# Designing a minibinder against a Mycoplasmopsis bovis Impact protein

The target is the Impact N-terminal domain-containing protein of Mycoplasmopsis bovis.

Target sequence: MYVARCEYEIKKSRFIGYVFDILSKEEVKTYEQMLRKEHKKSTHICHAYSFYNNQSHNSGFNDDGEPSGTAGRPIARAIQLKSVENIAVFVVRYYGGIKLGGGGLIRAYNKCANLVIDEYINIKRG

Starting binder: DPDERELRRRVMAGRKASDFSRRDVRRLARLELRVAERHAEAGGEDDEEAMAGLRELFARVAELFAALQ

Co-folded model of the target and the binder:
Amino acid sequence: MYVARCEYEIKKSRFIGYVFDILSKEEVKTYEQMLRKEHKKSTHICHAYSFYNNQSHNSGFNDDGEPSGTAGRPIARAIQLKSVENIAVFVVRYYGGIKLGGGGLIRAYNKCANLVIDEYINIKRG
Amino acid sequence: DPDERELRRRVMAGRKASDFSRRDVRRLARLELRVAERHAEAGGEDDEEAMAGLRELFARVAELFAALQ
Repeated sequence: MYVARCEYEIKKSRFIGYVFDILSKEEVKTYEQMLRKEHKKSTHICHAYSFYNNQSHNSGFNDDGEPSGTAGRPIARAIQLKSVENIAVFVVRYYGGIKLGGGGLIRAYNKCANLVIDEYINIKRG
Repeated sequence: DPDERELRRRVMAGRKASDFSRRDVRRLARLELRVAERHAEAGGEDDEEAMAGLRELFARVAELFAALQ
């Protein structure tokens, strides 16, 4: 189950951020499938993850049909810059009919990721 | 920014992870995000040489973060 959730809206697009604790790629896949069942009408479900397994570091990201480098990579950078580990961050997007452009997409995905990671950090503190 | 340009040059030249402080790596990550944003705003996704450079920078920064752990 997710630890943190947020919503963010810009130019009629809804972005819904989720943070899960993970220790494996199998968990990332499981949570992706769960979110696709919950959000069948979403336009994109993008993610990034970072975790340690026996001192072996694993990370990755997925743009899920957004233009290359505009979604998953900004999420991955949010994880790195917030210095959090053993998480997967998903951002579900419902397209609202107004284009954001490539730069707009990068800003929106990074913003949503930062918001939900900040919520995650707040929850972990207490 | 001259300091950030120097850091990028060092990372693209293949310098070892031990040559970069944690602060350097965080600065590189922020730089990559800004460069990617500016490139996407200019509609440069079809510029294959620029996209290849961004992919390489991203990969190198990811390696540096992994080495810091």

All structures and effects described here come from computation, not from experiment.

## 1. Positions 40 and 65

The first design changes binder alanine 40 to isoleucine and phenylalanine 65 to arginine. Ala40, in the second helix, grazes target Gly103, while Phe65, in the third, rests against target Gln80.

Predicted binding is reduced, and no reliable pose emerges. Isoleucine may crowd the target's backbone, or arginine may be repelled by nearby target arginines. The starting binder remains the incumbent, the best design so far.

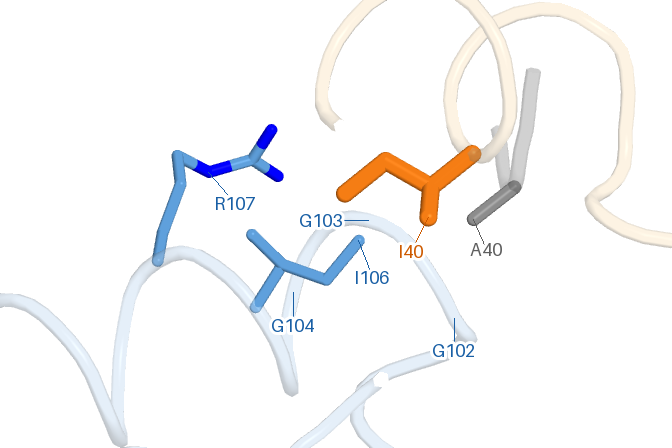
Alanine 40 to isoleucine, overlaid on the earlier pose near target Gly103 and Ile106, with the old side chain gray, the new one orange and target residues blue. The close-ups each come from a single predicted structure, whose polar contacts are dashed; the text goes by what most predictions agree on, which may be fewer bonds.

## 2. Position 36

Next comes alanine 36 to glutamate, where the binder's second helix meets target Ile106.

The mutation reduces predicted binding and leaves the pose uncertain. A small nonpolar group probably suits that hydrophobic neighbor better than a long, charged one.

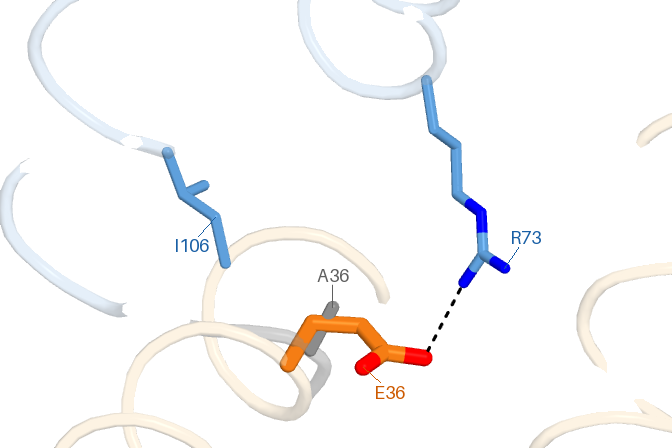
Alanine 36 to glutamate, with target Arg73 and Ile106.

## 3. Positions 4 and 40

This design pairs glutamate 4 to aspartate with alanine 40 to isoleucine. Glu4, in the binder's first helix, has no lasting target contact, and Ala40 brushes target Gly103.

Predicted binding is reduced, with no dependable pose. Ile40 is the natural suspect, since it also appears in design 1, but neither design isolates it.

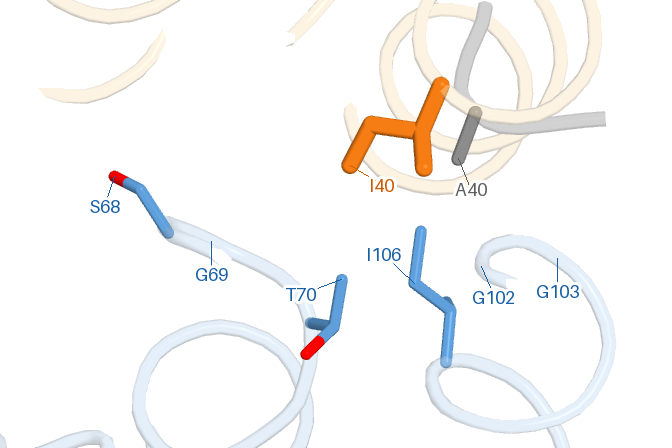
Alanine 40 to isoleucine, with target Gly102, Gly103 and Ile106.

## 4. Positions 33 and 45

Here the mutations are leucine 33 to isoleucine and glutamate 45 to tyrosine. Leu33, in the binder's second helix, lies against target Asn110; Glu45, in a loop, has no regular partner on the target.

Together they reduce predicted binding, and the binder cannot be placed with confidence. This design cannot separate their effects.

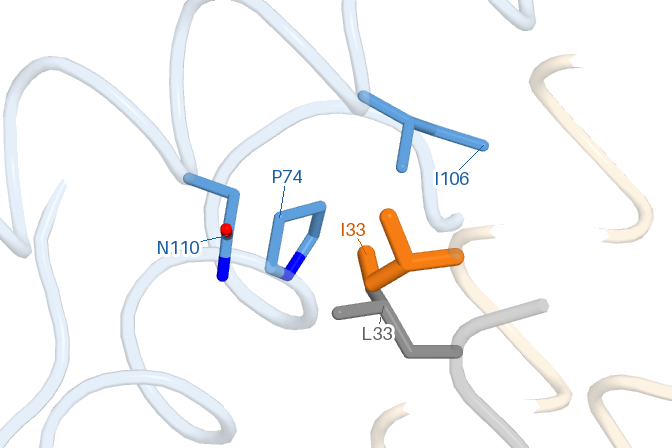
Leucine 33 to isoleucine, with target Pro74, Ile106 and Asn110.

## 5. Position 32

Binder Glu32, in the second helix, forms salt bridges with target Arg73 and Arg77. The mutation is glutamate 32 to tryptophan.

Predicted binding is reduced and the pose becomes unreliable. An aromatic ring can stack on arginine, but here that apparently cannot replace a negative charge.

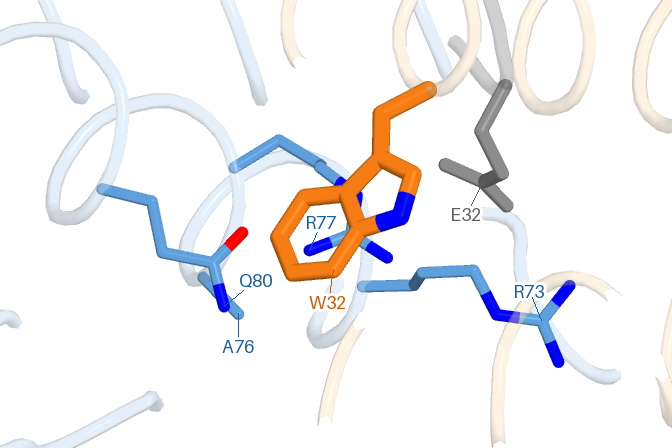
Glutamate 32 to tryptophan, overlaid on the earlier pose near target Arg73 and Arg77.

## 6. Position 33

Leucine 33 to isoleucine now appears alone, at the binder's contact with target Asn110.

It is enough to reduce predicted binding, and no clear pose results. The two residues are isomers, but isoleucine branches closer to the backbone, which may spoil the fit or weaken the helix.

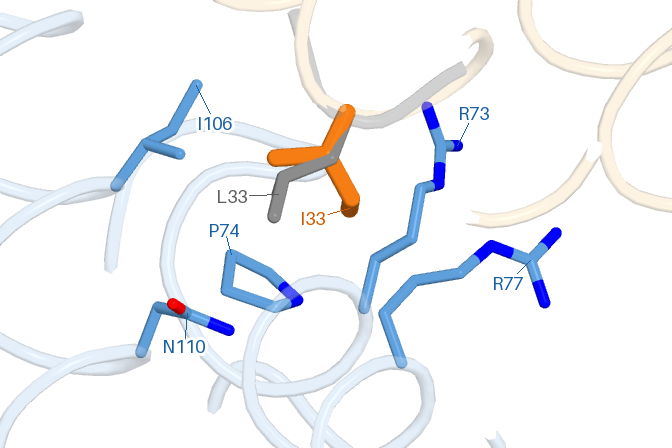
Leucine 33 to isoleucine, overlaid on the earlier pose near target Pro74, Ile106 and Asn110.

## 7. Position 45

The binder loop receives glutamate 45 to isoleucine, replacing a residue with no consistent target contact.

The result is reduced predicted binding and an uncertain pose. The contacts do not explain this, though the loop may prefer a polar residue.

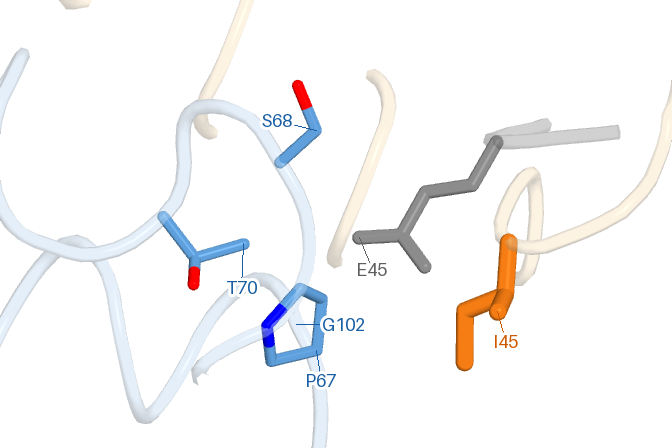
Glutamate 45 to isoleucine, with target Pro67, Ser68 and Thr70.

## 8. Position 29

This design carries alanine 29 to tyrosine. Ala29, in the binder's second helix, sits against target Arg77 and Leu81.

Predicted binding is essentially unchanged, so the incumbent stays. Tyr29 keeps both neighbors and adds target Gln80, but the pose shifts: binder Phe58 loses its packing on target Arg73, and binder Phe65 leaves Gln80. The gain and losses plausibly cancel.

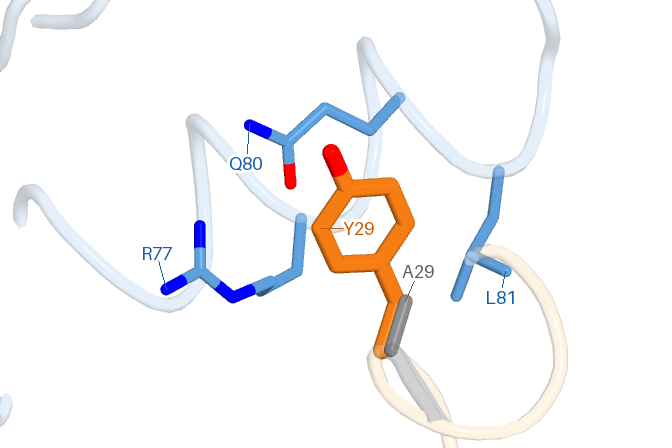
Alanine 29 to tyrosine, with target Arg77, Gln80 and Leu81.

## 9. Positions 32 and 65

Glutamate 32 to phenylalanine is combined with phenylalanine 65 to methionine. The old binder residues pair with target Arg73 and Arg77 and touch target Gln80, respectively.

Predicted binding is reduced, without a trustworthy pose. Losing the salt bridges could account for this, leaving methionine's effect unknown.

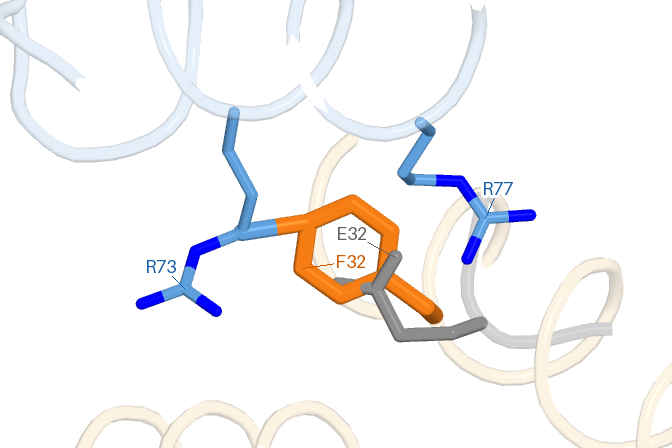
Glutamate 32 to phenylalanine, with target Arg73 and Arg77.

## 10. Position 45

The mutation is glutamate 45 to valine, at the binder loop position that lacks a steady target partner.

Valine reduces predicted binding and leaves the placement in doubt. Again no lost contact explains it, but the result fits a loop that tolerates hydrophobic residues poorly.

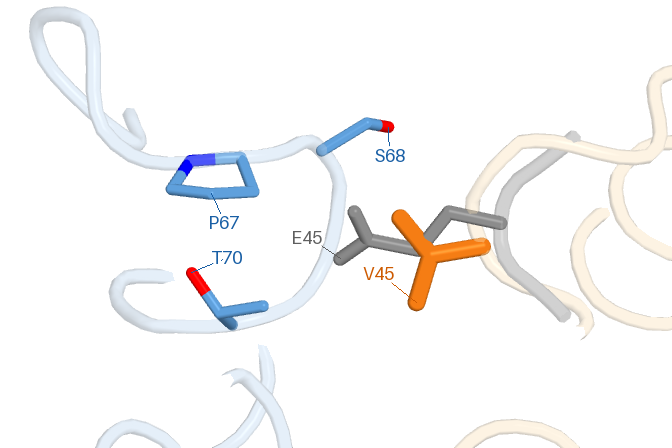
Glutamate 45 to valine, overlaid on the earlier pose near target Pro67, Ser68 and Thr70.

## 11. Position 33

Leucine 33 to aspartate replaces the binder side chain resting on target Asn110.

Predicted binding is reduced, and no convincing pose is found. Aspartate is short, charged and a poor helix former. Taken with isoleucine, it suggests that this site needs leucine's shape as well as its nonpolar character.

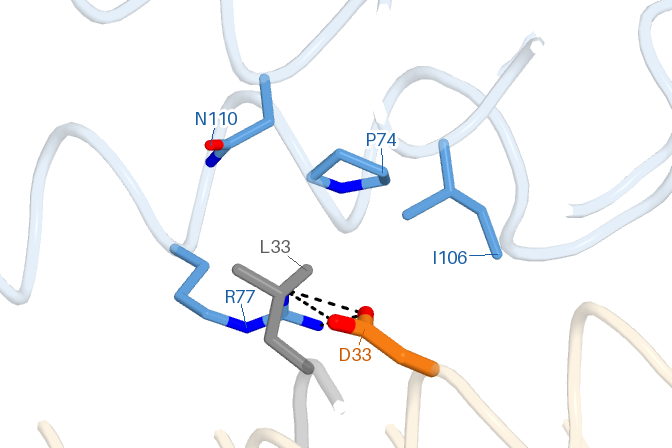
Leucine 33 to aspartate, with target Pro74, Arg77, Ile106 and Asn110.

## 12. Position 32

Glutamate 32 to phenylalanine is tested alone, at the binder's salt bridges to target Arg73 and Arg77.

Predicted binding is reduced, with the pose unresolved. Both aromatic replacements now point to a need for charge here, and design 9 can be explained without blaming methionine.

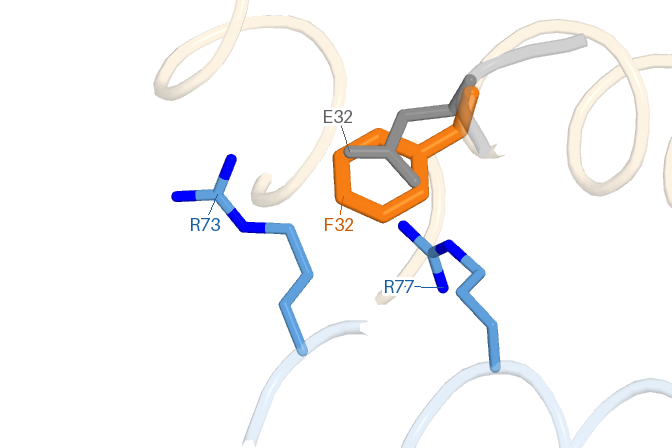
Glutamate 32 to phenylalanine, overlaid on the earlier pose near target Arg73 and Arg77.

## 13. Positions 26 and 42

The binder's second helix takes arginine 26 to glutamate and alanine 42 to arginine. Arg26 lies against target Leu81 and hydrogen-bonds to its backbone and to target Ser83. Ala42 makes no persistent target contact.

The pair leaves predicted binding about the same and is not kept. Glu26 still touches Leu81 but loses both hydrogen bonds, Arg42 finds no steady partner, and binder Asp46 gains contact with target Gly101. The bonds may be dispensable, or their loss may be offset.

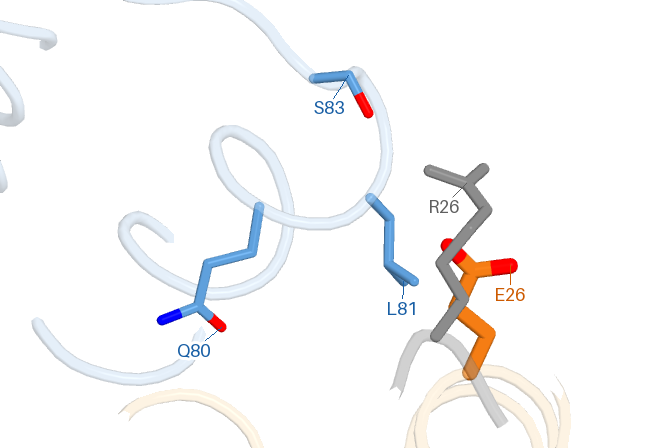
Arginine 26 to glutamate, with target Gln80, Leu81 and Ser83.

## 14. Position 41

Binder Glu41, late in the second helix, only skims target Arg107. The mutation is glutamate 41 to tyrosine.

Predicted binding is reduced and the pose is doubtful. Charge attraction acts at a distance, so the glutamate may matter more than its light contact suggests.

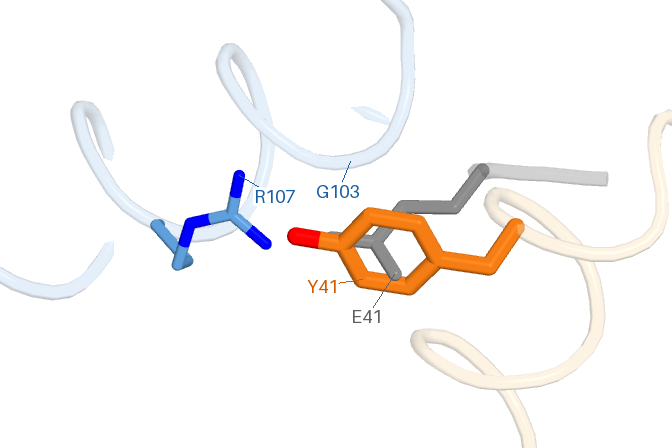
Glutamate 41 to tyrosine, overlaid on the earlier pose near target Gly103 and Arg107.

## 15. Position 29

Alanine 29 to leucine alters the binder's contact with target Arg77 and Leu81.

Predicted binding is improved, and this design becomes the incumbent. Leu29 touches both residues plus target Gln80, and as the pose shifts, binder Leu33 gains contact with Arg77. Leucine seems to add nonpolar packing without the losses caused by the bulkier tyrosine.

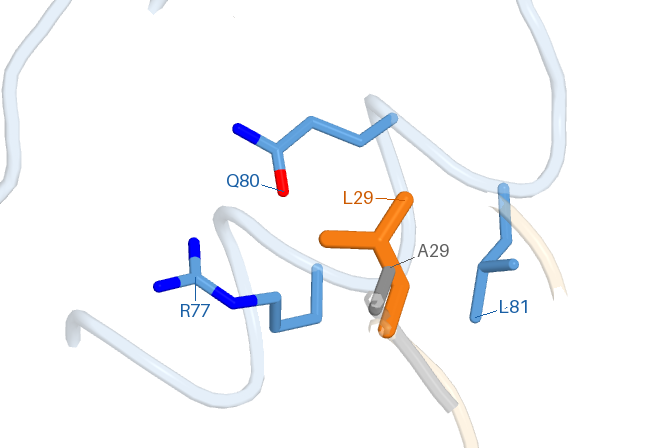
Alanine 29 to leucine, with target Arg77, Gln80 and Leu81.

## 16. Positions 58 and 65

With Leu29 in place, the binder's third helix takes phenylalanine 58 to histidine and phenylalanine 65 to methionine. The old rings rest on target Arg73 and Gln80, respectively.

The pair improves predicted binding, and both mutations join the incumbent. His58 keeps the packing on Arg73 and adds a hydrogen bond to it, while Met65 stays against Gln80. Binder Gln69 now touches and hydrogen-bonds to target His57, although binder Glu32 loses its salt bridge to Arg73 and its packing on target Arg77. The new hydrogen bonds may outweigh these losses, but neither mutation can be credited alone.

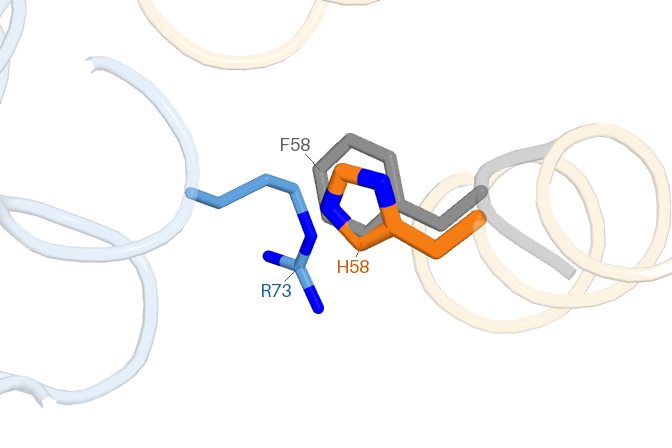
Phenylalanine 58 to histidine, with target Arg73.

## 17. Positions 33 and 37

This design combines leucine 33 to isoleucine with glutamate 37 to lysine, both in the second helix. In the incumbent, Leu33 touches target Pro74, Ile106 and Asn110. Glu37 lies against target Ile106 and Arg107, forming a salt bridge with the latter.

Predicted binding is greatly reduced, and no reliable pose remains. Lysine probably turns attraction to Arg107 into repulsion, but Ile33 was already unfavorable alone, so both may contribute.

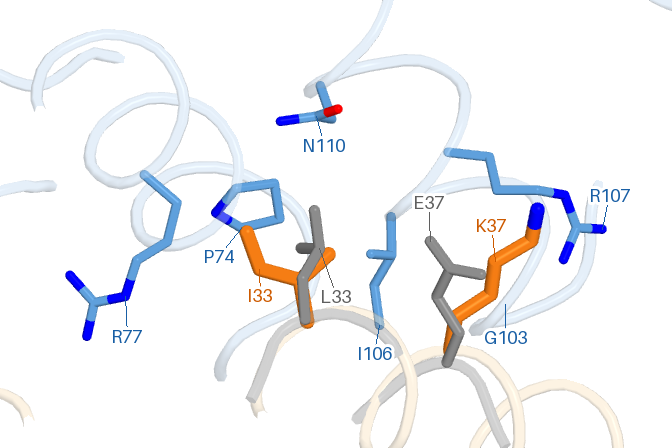
Leucine 33 to isoleucine and glutamate 37 to lysine, overlaid on the earlier pose near target Pro74, Ile106, Arg107 and Asn110.

## 18. Position 62

The mutation is alanine 62 to asparagine, in the binder's third helix, where alanine has no stable target contact.

Predicted binding is improved, making this the incumbent. Asn62 hydrogen-bonds to target Arg77, while binder Leu29 loses contact with that arginine. The amide likely gives Arg77 a polar partner that a methyl group cannot.

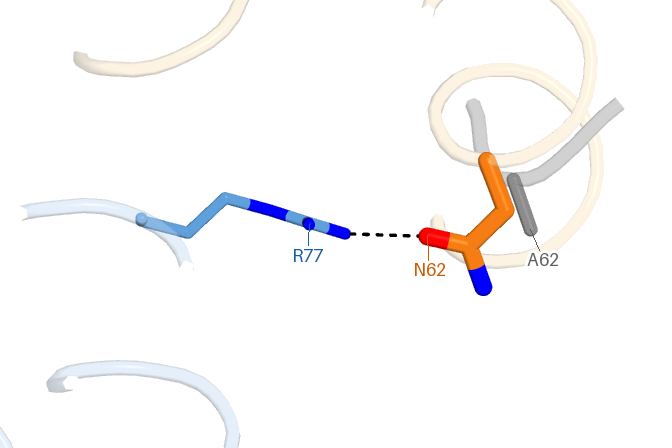
Alanine 62 to asparagine, with target Arg77.

## What this target wants

The best design carries Leu29, His58, Asn62 and Met65. Its predicted binding is greatly improved over the start, and its interface is modelled with confidence.

Final binder: DPDERELRRRVMAGRKASDFSRRDVRRLLRLELRVAERHAEAGGEDDEEAMAGLRELHARVNELMAALQ

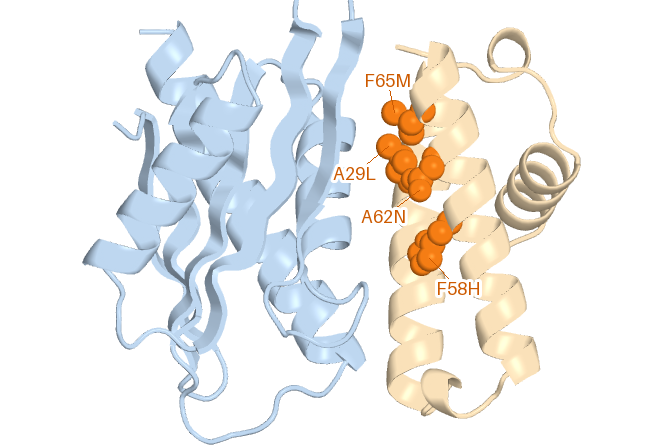
The final complex, with the target pale blue, the binder pale orange and side chains that differ from the start as orange spheres.

The predictions favor acidic and polar partners for the target's helical arginines. Binder Glu32 and Asn62 engage target Arg77, binder His58 hydrogen-bonds to target Arg73, and binder Glu37 and Glu41 form salt bridges with target Arg107. Binder Gln69 adds a hydrogen bond to target His57.

They also favor well-fitted nonpolar side chains: binder Leu29 against target Gln80 and Leu81, binder Leu33 against target Pro74 and Arg77, and binder Met65 against Gln80. Binder Arg26 and Arg30 also lie against Leu81. Alanine appears to suit binder position 36 and, less certainly, position 40 beside target Gly102.

On the binder, the predictions argue against aromatics at 32 or 41, isoleucine or aspartate at 33, glutamate at 36 and hydrophobic residues at 45. Isoleucine at 40, lysine at 37 and arginine at 65 are also suspect, though each was tested only alongside another mutation.